# Mutating a Minibinder Against MraZ, Trial by Trial

## The target and its site

The target was MraZ from Cereibacter sphaeroides, a bacterial transcriptional regulator; the chain used here may be a single domain of it.

Target sequence: MAEAFRGEYNQKVDAKARVSIPAPFRRVIEAGDPKFSGGRSSFVLVYGGDRSYVECYTISEMERIEERIRSLPMGTPKRRYLERNMITLALNMELDEDGRIVLPPKGREKLGISPDELKGGTEATFAGTLNKFQIWKADIYAAELAAEEEVLLPPGADMLSLLEETGL

The site centered on a helix running roughly from Asp139 to Leu152 of the target. One face offered small or greasy side chains, such as Ala143, Ala147 and Val151. Around them sat acids: Glu144, Glu148 and Glu150, with Asp50 and Glu109 nearby on other segments. A binder here had to satisfy both grease and negative charge.

All structures and outcomes below were computed by a prediction model, not measured, and real binding may differ.

## The starting binder

The binder was an 84-residue helical minibinder.

Starting sequence: SALVEVIRREAGRIVEDGRVMERVISLAERAGLTPEEFRELMRAVERRDREAIKRLARRARDEDALYDLAIVLLAALKEAARRQ

Co-folded model of the target and the binder:
Amino acid sequence: MAEAFRGEYNQKVDAKARVSIPAPFRRVIEAGDPKFSGGRSSFVLVYGGDRSYVECYTISEMERIEERIRSLPMGTPKRRYLERNMITLALNMELDEDGRIVLPPKGREKLGISPDELKGGTEATFAGTLNKFQIWKADIYAAELAAEEEVLLPPGADMLSLLEETGL
Amino acid sequence: SALVEVIRREAGRIVEDGRVMERVISLAERAGLTPEEFRELMRAVERRDREAIKRLARRARDEDALYDLAIVLLAALKEAARRQ
């Protein structure tokens, strides 16, 4: 039912850490925001986990994830981990009227954007991954994308073959 | 530890960002690598030896952590080469 985040988009991050959300992603965010009424839409930015990027979820998708976390036994290590990394290490984000956000300090830290890079301006890559999207520092994204392909597939291999494999 | 010392020595040549280095250490520990296995992985990455990476992954405590580690190291290697 919900629309998917597809595609990659490079967006400039200015010295005040403002960055435009790509228009196609804004439409998915709006569709996944039950309170949206034509004003400002919201989404959840998660900076937990052991990665070089933040993961961003629509409000509806985050609510679904929260439901699943609540179904886990209270006080167990697995539930505590998910609560910490998905809920505690997360921020509610609101787009301004121009479709921009201020990339929060915890988000910039996660992406590895230094204060000097911010002052000079930098680029962020928005990468759609179906029911969520990621924000990366653009040069790190480019390097990891190339490396990922080289590690996982021989040159010329059918990438869909990965759907047939277990453990790779 | 001996593993951490080897990681900092070997990967330090290509990883300049402290956060990336901590991620490398974390992934290597999750994968359960010995110092010798880490050196083997570095060689495999440097040579683009995908089959050696796969063999290491099959033996790792956490196979997914091994693949993530290989990706991070190869990305660092490519970035370091670009700076040359």

Its helix 5 lay along the target helix. There, Tyr67, Ala70, Ile71, Leu74 and Ala75 made packing contacts, while Lys78 paired with the target's Glu150. Helix 2 supplied Arg19, Arg23 and Arg30, facing Glu109, Asp50 and Glu144. Arg48 and Arg50 reached the far end of the target helix. Binder Glu79 sat close to the target's Asp139, and both are negative. This was the first parent.

## Trial 1: Arg23Phe/Arg48Asn/Ile71Val/Ala75Met

The Arg23Phe/Arg48Asn/Ile71Val/Ala75Met variant was predicted to show far weaker binding than the parent. In the parent, Arg23 packed on Asp50, hydrogen-bonded to Ser52 and paired with Glu144, while Arg48 paired with Glu150. Ile71 lay on Ala147, Glu148 and Val151, and Ala75 on Ala143 and Glu144. The model found no reliable placement for the variant, so its new contacts can't be read. Removing two positive charges facing acids probably hurt, but four substitutions share the blame. The parent stayed.

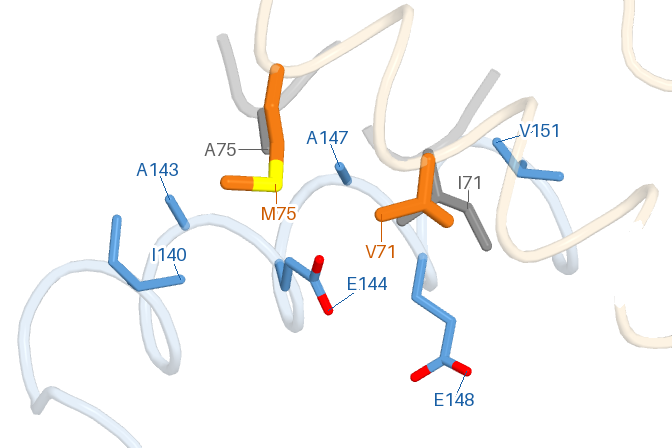
Close-up of Ile71Val and Ala75Met beside target residues Ile140, Ala143, Glu144, Ala147, Glu148 and Val151, with the old side chains gray, the new ones orange and the target's residues blue. Only one of the repeated predictions is pictured each time, with dashes for its possible hydrogen bonds; some don't hold up in repeat predictions, and the text doesn't count them.

## Trial 2: Arg19Glu/Tyr67Phe

The interaction made by the Arg19Glu/Tyr67Phe variant was predicted to lose strength against the parent. Arg19, on helix 2, had hydrogen-bonded to the backbone of Glu109; Tyr67, on helix 5, had packed on Val151 and Leu152. Again no dependable pose emerged. A glutamate facing the target's Glu109 would likely be repelled, whereas phenylalanine keeps the aromatic ring, but the pair was never separated. The parent was unchanged.

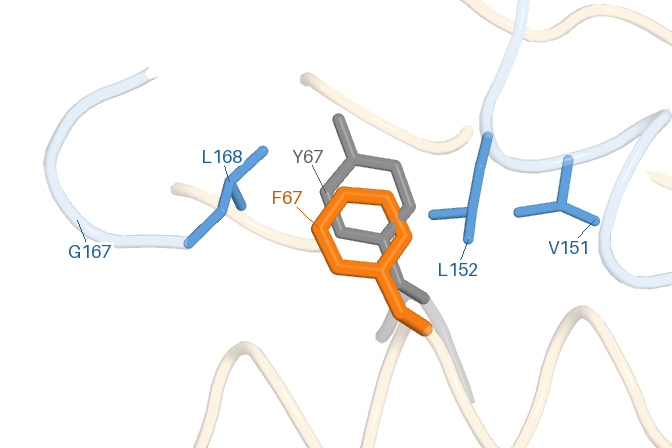
Close-up of Tyr67Phe with target residues Val151, Leu152, Gly167 and Leu168.

## Trial 3: Glu79Met

The Glu79Met form of the binder was predicted to grip the target far more tightly. This was a single substitution, so the effect belongs to it. Glu79 had sat near Asp139, like charge against like. Met79 instead packed on Asp139, Ile140 and Ala143. Swapping a repelled acid for a flexible, greasy side chain plausibly explains the gain. Elsewhere, Arg19 picked up a salt bridge with Glu109 and Ile53 began to touch Val151, while Arg23 gave up its pairing with Glu144. Met79 was carried forward in a new parent.

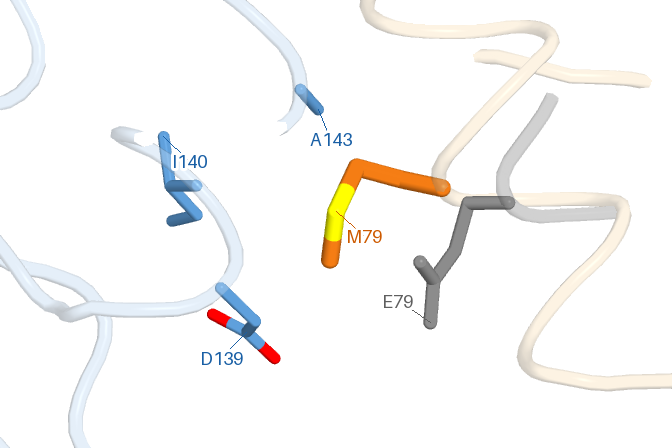
Close-up of Glu79Met with target residues Asp139, Ile140 and Ala143.

## Trial 4: Ile53Leu/Leu74Phe

The Ile53Leu/Leu74Phe variant was built from the Met79 parent. Toward the target, it was predicted to be much the weaker binder. Ile53, on helix 4, had packed on Val151; Leu53 held no steady contact. Phe74 kept Leu74's neighbors, Ala147 and Glu150. Away from the edits, the Arg19 salt bridge with Glu109 vanished, as did contacts from Arg50 to Val151 and from Lys78 to Ala143. Perhaps the bulkier phenylalanine shifted the binder, though the contacts can't assign fault between the two. The parent held.

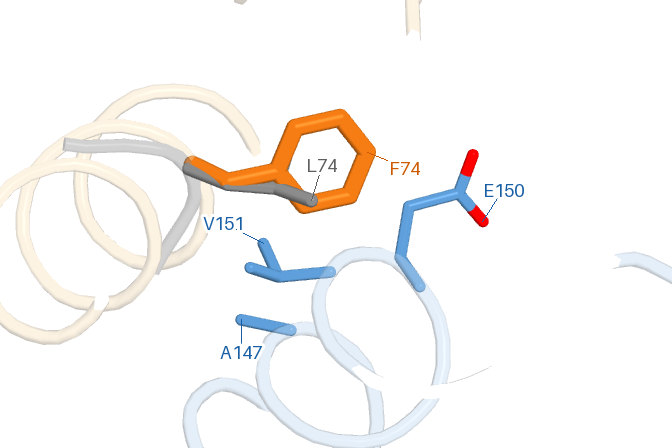
Close-up of Leu74Phe with target residues Ala147, Glu150 and Val151.

## Trial 5: Ile71Gln/Ala75Asp

The Ile71Gln/Ala75Asp variant was predicted to show far weaker binding than the parent. Ile71 had packed on Ala147, Glu148 and Val151, and Ala75 on Ala143 and Glu144. The model reached no trustworthy pose. The likely trouble was polarity where the target is greasy and a negative charge beside Glu144, but the two changes came together. Neither was kept.

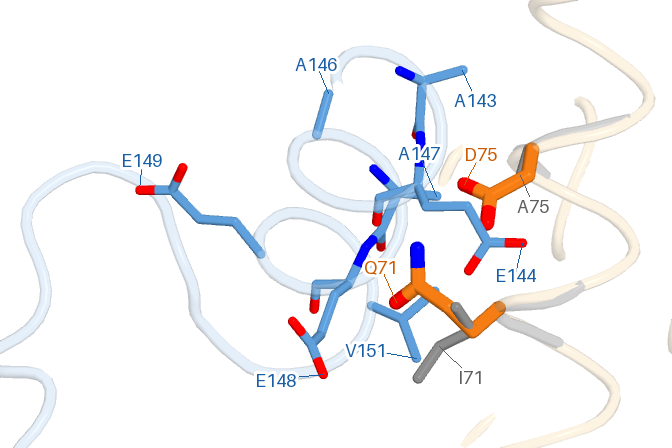
Close-up of Ile71Gln and Ala75Asp, with the variant laid onto the earlier design's pose, beside target residues Ala143, Glu144, Ala146, Ala147, Glu148, Glu149 and Val151.

## Trial 6: Val6Ala/Ile7Val/Leu74Glu/Met79Glu

The interaction made by the Val6Ala/Ile7Val/Leu74Glu/Met79Glu variant was predicted to lose a great deal of strength against the parent. Val6 and Ile7, on helix 1, had no steady contact with the target. Leu74 had packed on Ala147 and Glu150, and Met79 on Asp139, Ile140 and Ala143. No pose could be trusted here either. Two new acids, placed near the target's Glu150 and Asp139, would be expected to meet repulsion, although the helix 1 edits can't be excluded. The parent kept Leu74 and Met79.

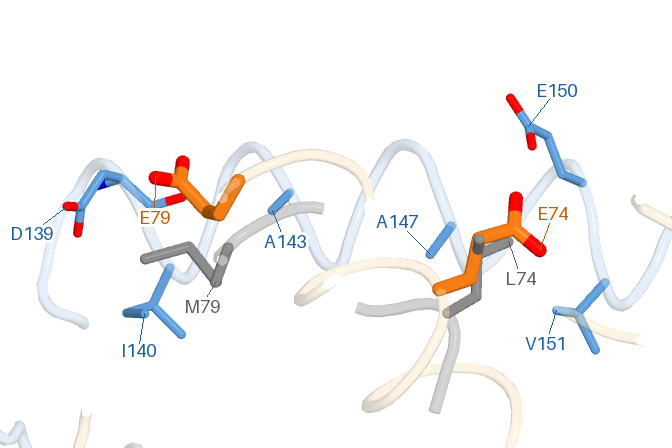
Close-up of Leu74Glu and Met79Glu with target residues Asp139, Ile140, Ala143, Ala147, Glu150 and Val151.

## Trial 7: Ala75Arg/Lys78Tyr

The Ala75Arg/Lys78Tyr form of the binder was predicted to grip the target more tightly. Ala75 had only packed on Ala143 and Glu144. Arg75 kept those contacts, added Ile140, hydrogen-bonded to Ser52 and formed a salt bridge with Glu144. Lys78 lost its salt bridge with Glu150, but Tyr78 packed on Ala143, Ala146 and Ala147. Meanwhile Arg50 took up a salt bridge with Glu150, while Arg48 went from pairing with that residue to packing on it. A long, positive side chain beside an acid is a sensible fit, though the credit is shared. Both substitutions entered the parent.

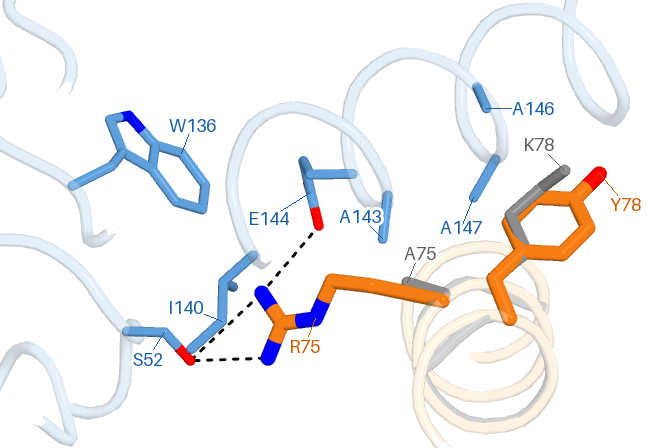
Close-up of Ala75Arg and Lys78Tyr with target residues Ser52, Trp136, Ile140, Ala143, Glu144, Ala146 and Ala147.

## Trial 8: Tyr67Ala

The Tyr67Ala variant was built from the Arg75/Tyr78 parent. Toward the target, it was predicted to be much the weaker binder. Tyr67 had packed on both Val151 and Leu168. Ala67 still touched Leu168 but no longer Val151, and Ile53 let go of Val151 as well. New contacts to Leu168 from Ala57 and Glu63 evidently didn't compensate in the model. With only one residue changed, the inference is fairly clean: alanine was too small to fill the space. Tyr67 stayed.

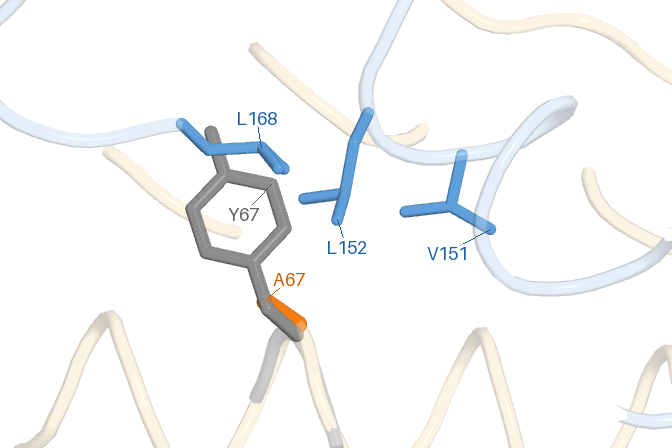
Close-up of Tyr67Ala with target residues Val151, Leu152 and Leu168.

## Trial 9: Arg75Tyr

The Arg75Tyr variant was predicted to show far weaker binding than the parent. Tyr75 still packed on Ile140, Ala143 and Glu144, just as Arg75 had. What disappeared was the hydrogen bond to Ser52 and the salt bridge with Glu144. Arg19 also lost its hydrogen bond to the backbone of Glu109, and Arg23 its contacts with Asp50. So packing at position 75 was apparently not enough without the positive charge. Arg75 remained in the parent.

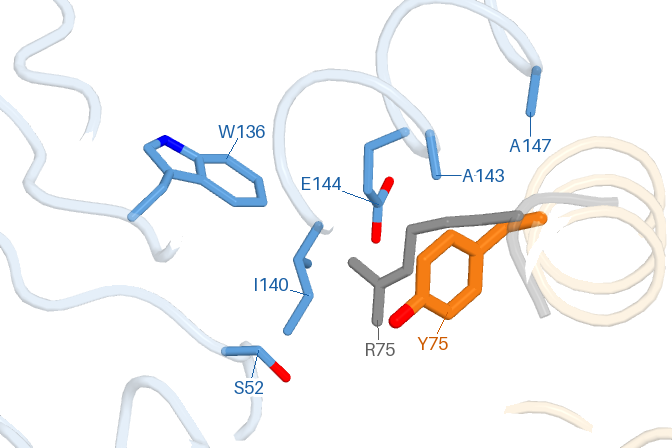
Close-up of Arg75Tyr with target residues Ser52, Trp136, Ile140, Ala143, Glu144 and Ala147.

## Trial 10: Ile7Val/Glu29Arg/Ala76Gly/Arg82Trp

The interaction made by the Ile7Val/Glu29Arg/Ala76Gly/Arg82Trp variant was predicted to gain strength over the parent. Positions 7, 29 and 76 had no steady target contact before or after. Arg82, near the end of helix 5, had made only marginal contact with Asp139; Trp82 packed on Ala142 and Ala143. A broad aromatic ring over two alanines is a reasonable source of the gain, but the other three edits were never tested apart from it. All four were carried into the parent.

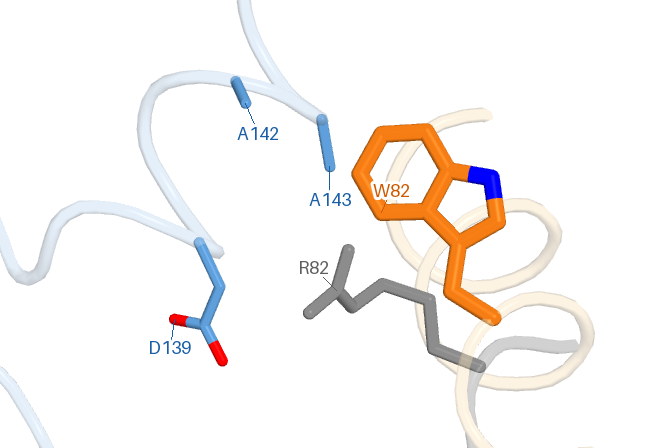
Close-up of Arg82Trp with target residues Asp139, Ala142 and Ala143.

## Trial 11: Arg75Gln

The Arg75Gln form of the binder was predicted to grip the target far less tightly. Gln75 packed on Ala143 and Glu144 but lost Ile140, the hydrogen bond to Ser52 and the salt bridge with Glu144. Arg19's salt bridge with Glu109 went too. Glutamine is polar but shorter and uncharged, which probably left Glu144 without its partner. The parent kept Arg75.

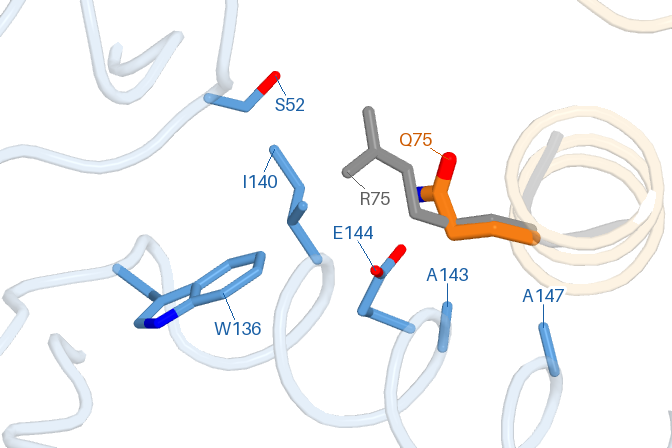
Close-up of Arg75Gln with target residues Ser52, Trp136, Ile140, Ala143, Glu144 and Ala147.

## Trial 12: Tyr67Trp/Ile71Gln

The Tyr67Trp/Ile71Gln variant was built from the Trp82 parent. Toward the target, it was predicted to be much the weaker binder. Trp67 kept Val151 but lost Leu168. Gln71 gained a hydrogen bond to Glu144 and held Ala147, Glu148 and Val151, but dropped Leu152. Ile53 and Ala70 also left Val151, and Arg50 traded its salt bridge with Glu150 for extra hydrogen bonds to the backbone of Val151 and Leu152. Less greasy contact around Val151 is the likeliest reason, and it can't be pinned on one edit. Neither went forward.

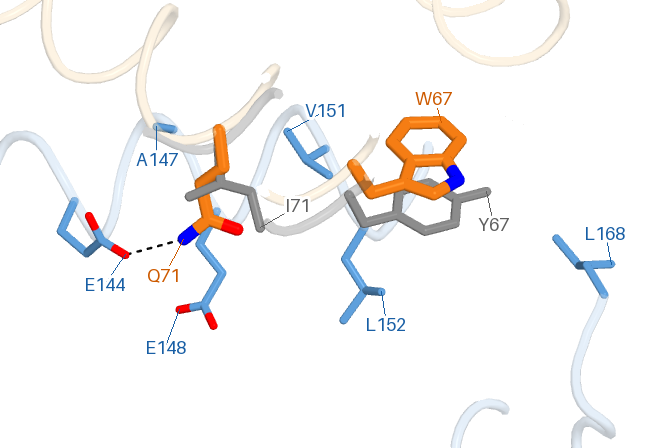
Close-up of Tyr67Trp and Ile71Gln with target residues Glu144, Ala147, Glu148, Val151, Leu152 and Leu168.

## Trial 13: Lys54Met/Tyr67Val/Arg75Ile/Met79Asn

The Lys54Met/Tyr67Val/Arg75Ile/Met79Asn variant was predicted to show far weaker binding than the parent. Four contacting residues changed at once. Lys54 had hydrogen-bonded to the backbone of Leu168, Tyr67 had packed on Val151 and Leu168, Arg75 had paired with Glu144, and Met79 had covered Ile140 and Ala143. The model offered no firm pose. Losing the charge at 75 probably contributed, but the shares are unknown. The parent stood.

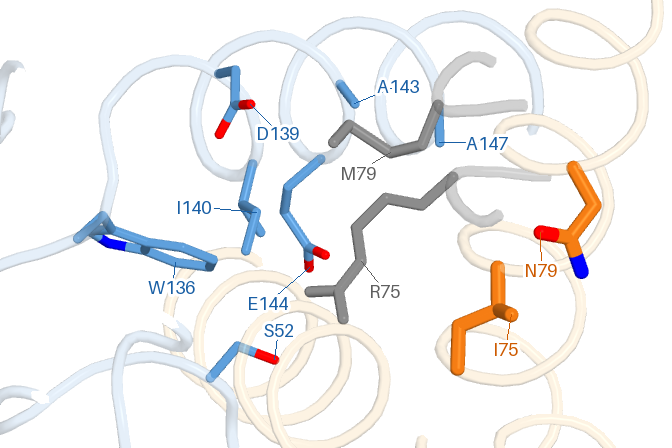
Close-up of Arg75Ile and Met79Asn, with the variant laid onto the earlier design's pose, beside target residues Ser52, Trp136, Asp139, Ile140, Ala143, Glu144 and Ala147.

## Trial 14: Arg19Tyr/Arg50Tyr/Ile71Leu/Trp82Phe

The interaction made by the Arg19Tyr/Arg50Tyr/Ile71Leu/Trp82Phe variant was predicted to lose much of its strength against the parent. Arg19 had paired with Glu109. Arg50 had paired with Glu150, hydrogen-bonded to the backbone of Glu150 and Leu153, and packed on Leu153 and Pro154. Ile71 and Trp82 had supplied packing along the target helix. The variant's placement was too uncertain to interpret. Two lost positive charges near acids are the plainest suspects, not proven ones. Nothing was carried forward.

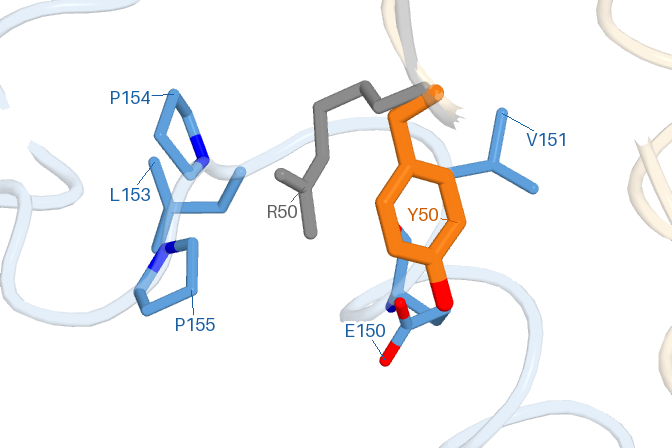
Close-up of Arg50Tyr, with the variant laid onto the earlier design's pose, beside target residues Glu150, Val151, Leu153, Pro154 and Pro155.

## Trial 15: Met79Glu/Trp82Arg

The Met79Glu/Trp82Arg form of the binder was predicted to grip the target less tightly. Both positions went back to their starting residues. Met79 had packed on Asp139, Ile140 and Ala143; Glu79 made only faint contact with the last two. Trp82 had covered Ala142 and Ala143; Arg82 merely brushed Asp139. Lost greasy contact fits the result, shared between the two. Met79 and Trp82 stayed in the parent.

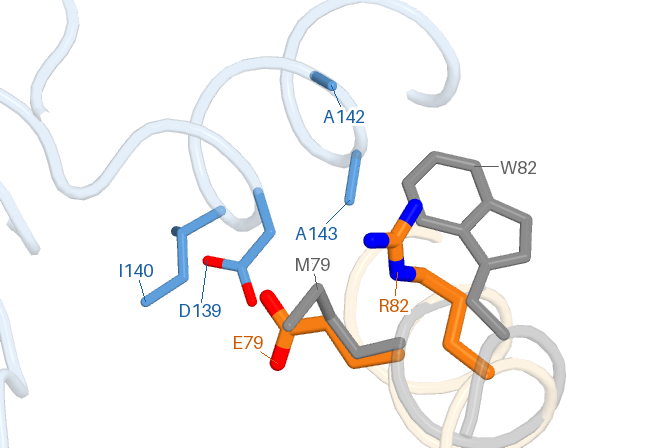
Close-up of Met79Glu and Trp82Arg with target residues Asp139, Ile140, Ala142 and Ala143.

## Trial 16: Arg48Ala/Leu74Gly/Arg75Gln/Tyr78Asn

The Arg48Ala/Leu74Gly/Arg75Gln/Tyr78Asn variant was built from the same parent. Toward the target, it was predicted to be much the weaker binder. Arg48 had packed on Glu150, Leu74 on Ala147 and Glu150, and Tyr78 on Ala143, Ala146 and Ala147, with Arg75 paired to Glu144. No convincing pose came back. Arg75Gln alone had already been predicted to cost a great deal, so the other three can't be judged from this trial. The parent was retained.

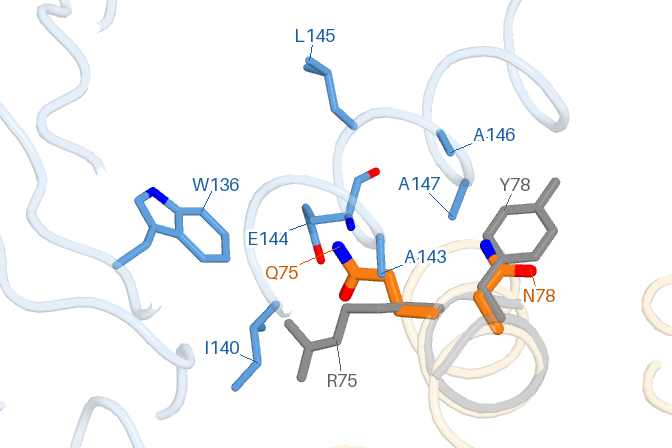
Close-up of Arg75Gln and Tyr78Asn, with the variant laid onto the earlier design's pose, beside target residues Trp136, Ile140, Ala143, Glu144, Leu145, Ala146 and Ala147.

## Trial 17: Arg19Glu/Arg50Ile

The Arg19Glu/Arg50Ile variant was predicted to show far weaker binding than the parent. Glu19 gave up Glu109 and paired with the target's Lys110 instead. Ile50 packed on Glu150 but lost the salt bridge, the backbone hydrogen bonds and the contacts with Leu153 and Pro154. Arg48 and Tyr78 made new polar contacts with Glu150, yet Ile53 came off Val151. Isoleucine can't replace arginine's charge or hydrogen bonding, a likely part of the loss. Both arginines stayed.

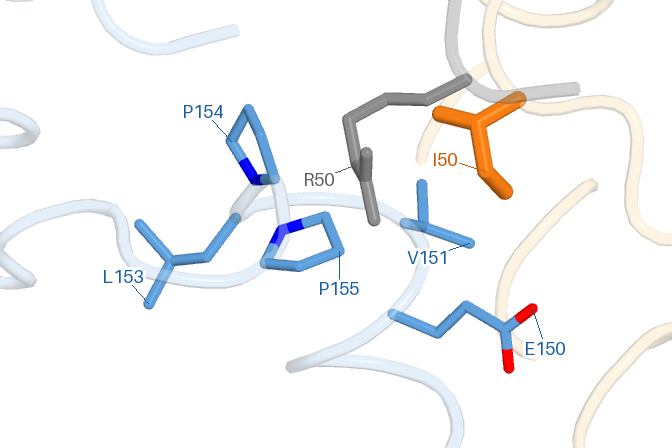
Close-up of Arg50Ile with target residues Glu150, Val151, Leu153, Pro154 and Pro155.

## Trial 18: Arg75Lys

The interaction made by the Arg75Lys variant was predicted to lose much of its strength against the parent. Here the charge was preserved: Lys75 kept the hydrogen bond to Ser52, the salt bridge with Glu144 and the packing on Ala143 and Glu144. It lost Ile140, and Arg23 lost its packing and salt bridge with Asp50. Those losses may matter, but the contacts don't fully explain so large a drop. Arg75 was kept.

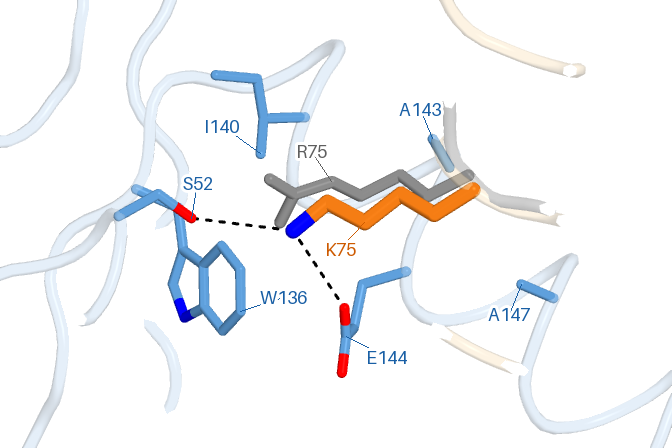
Close-up of Arg75Lys with target residues Ser52, Trp136, Ile140, Ala143, Glu144 and Ala147.

## The final design

The overall best was the parent established in trial 10, carrying Ile7Val, Glu29Arg, Ala75Arg, Ala76Gly, Lys78Tyr, Glu79Met and Arg82Trp. It was predicted to bind far more strongly than the starting design, with a confidently modelled interface.

Final sequence: SALVEVVRREAGRIVEDGRVMERVISLARRAGLTPEEFRELMRAVERRDREAIKRLARRARDEDALYDLAIVLLRGLYMAAWRQ

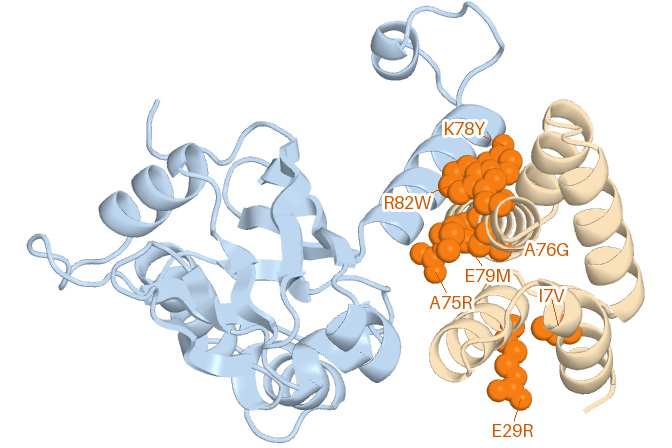
The whole final complex, with the target pale blue, the binder pale orange and the side chains that differ from the start shown as orange spheres.

## What this target wants from a binder

The predictions favor a helix that lays greasy side chains along the target helix and places arginines against the surrounding acids.

Position 75 gave the clearest lesson. Arginine was favored there, and tyrosine, glutamine and lysine each fared far worse alone. Tyrosine kept the packing without the charge; lysine kept the charge without touching Ile140. The predictions favor a residue that does both.

At 79, methionine beat glutamate in a direct test, so an acid near Asp139 is best avoided. At 67, a large aromatic ring looks important: alanine alone was predicted to be far worse. Phenylalanine and tryptophan appeared only alongside other edits, so they remain open.

Other positions carry more doubt. Tryptophan at 82 and tyrosine at 78 arrived in improved combinations, where both packed on alanines. Ile53, Ile71 and Leu74 supply greasy contact, and every combination that altered them was predicted to be worse. Arg19 and Arg50 face Glu109 and Glu150, and combinations replacing them also fared worse; an acid at 19 looks especially doubtful. Arg23 and Arg48, near Asp50 and Glu150, are sensible to keep on the same grounds.

In short, the predictions favor keeping grease against Ala143, Ala147 and Val151, keeping arginine near the acids, and avoiding new negative charge along this face.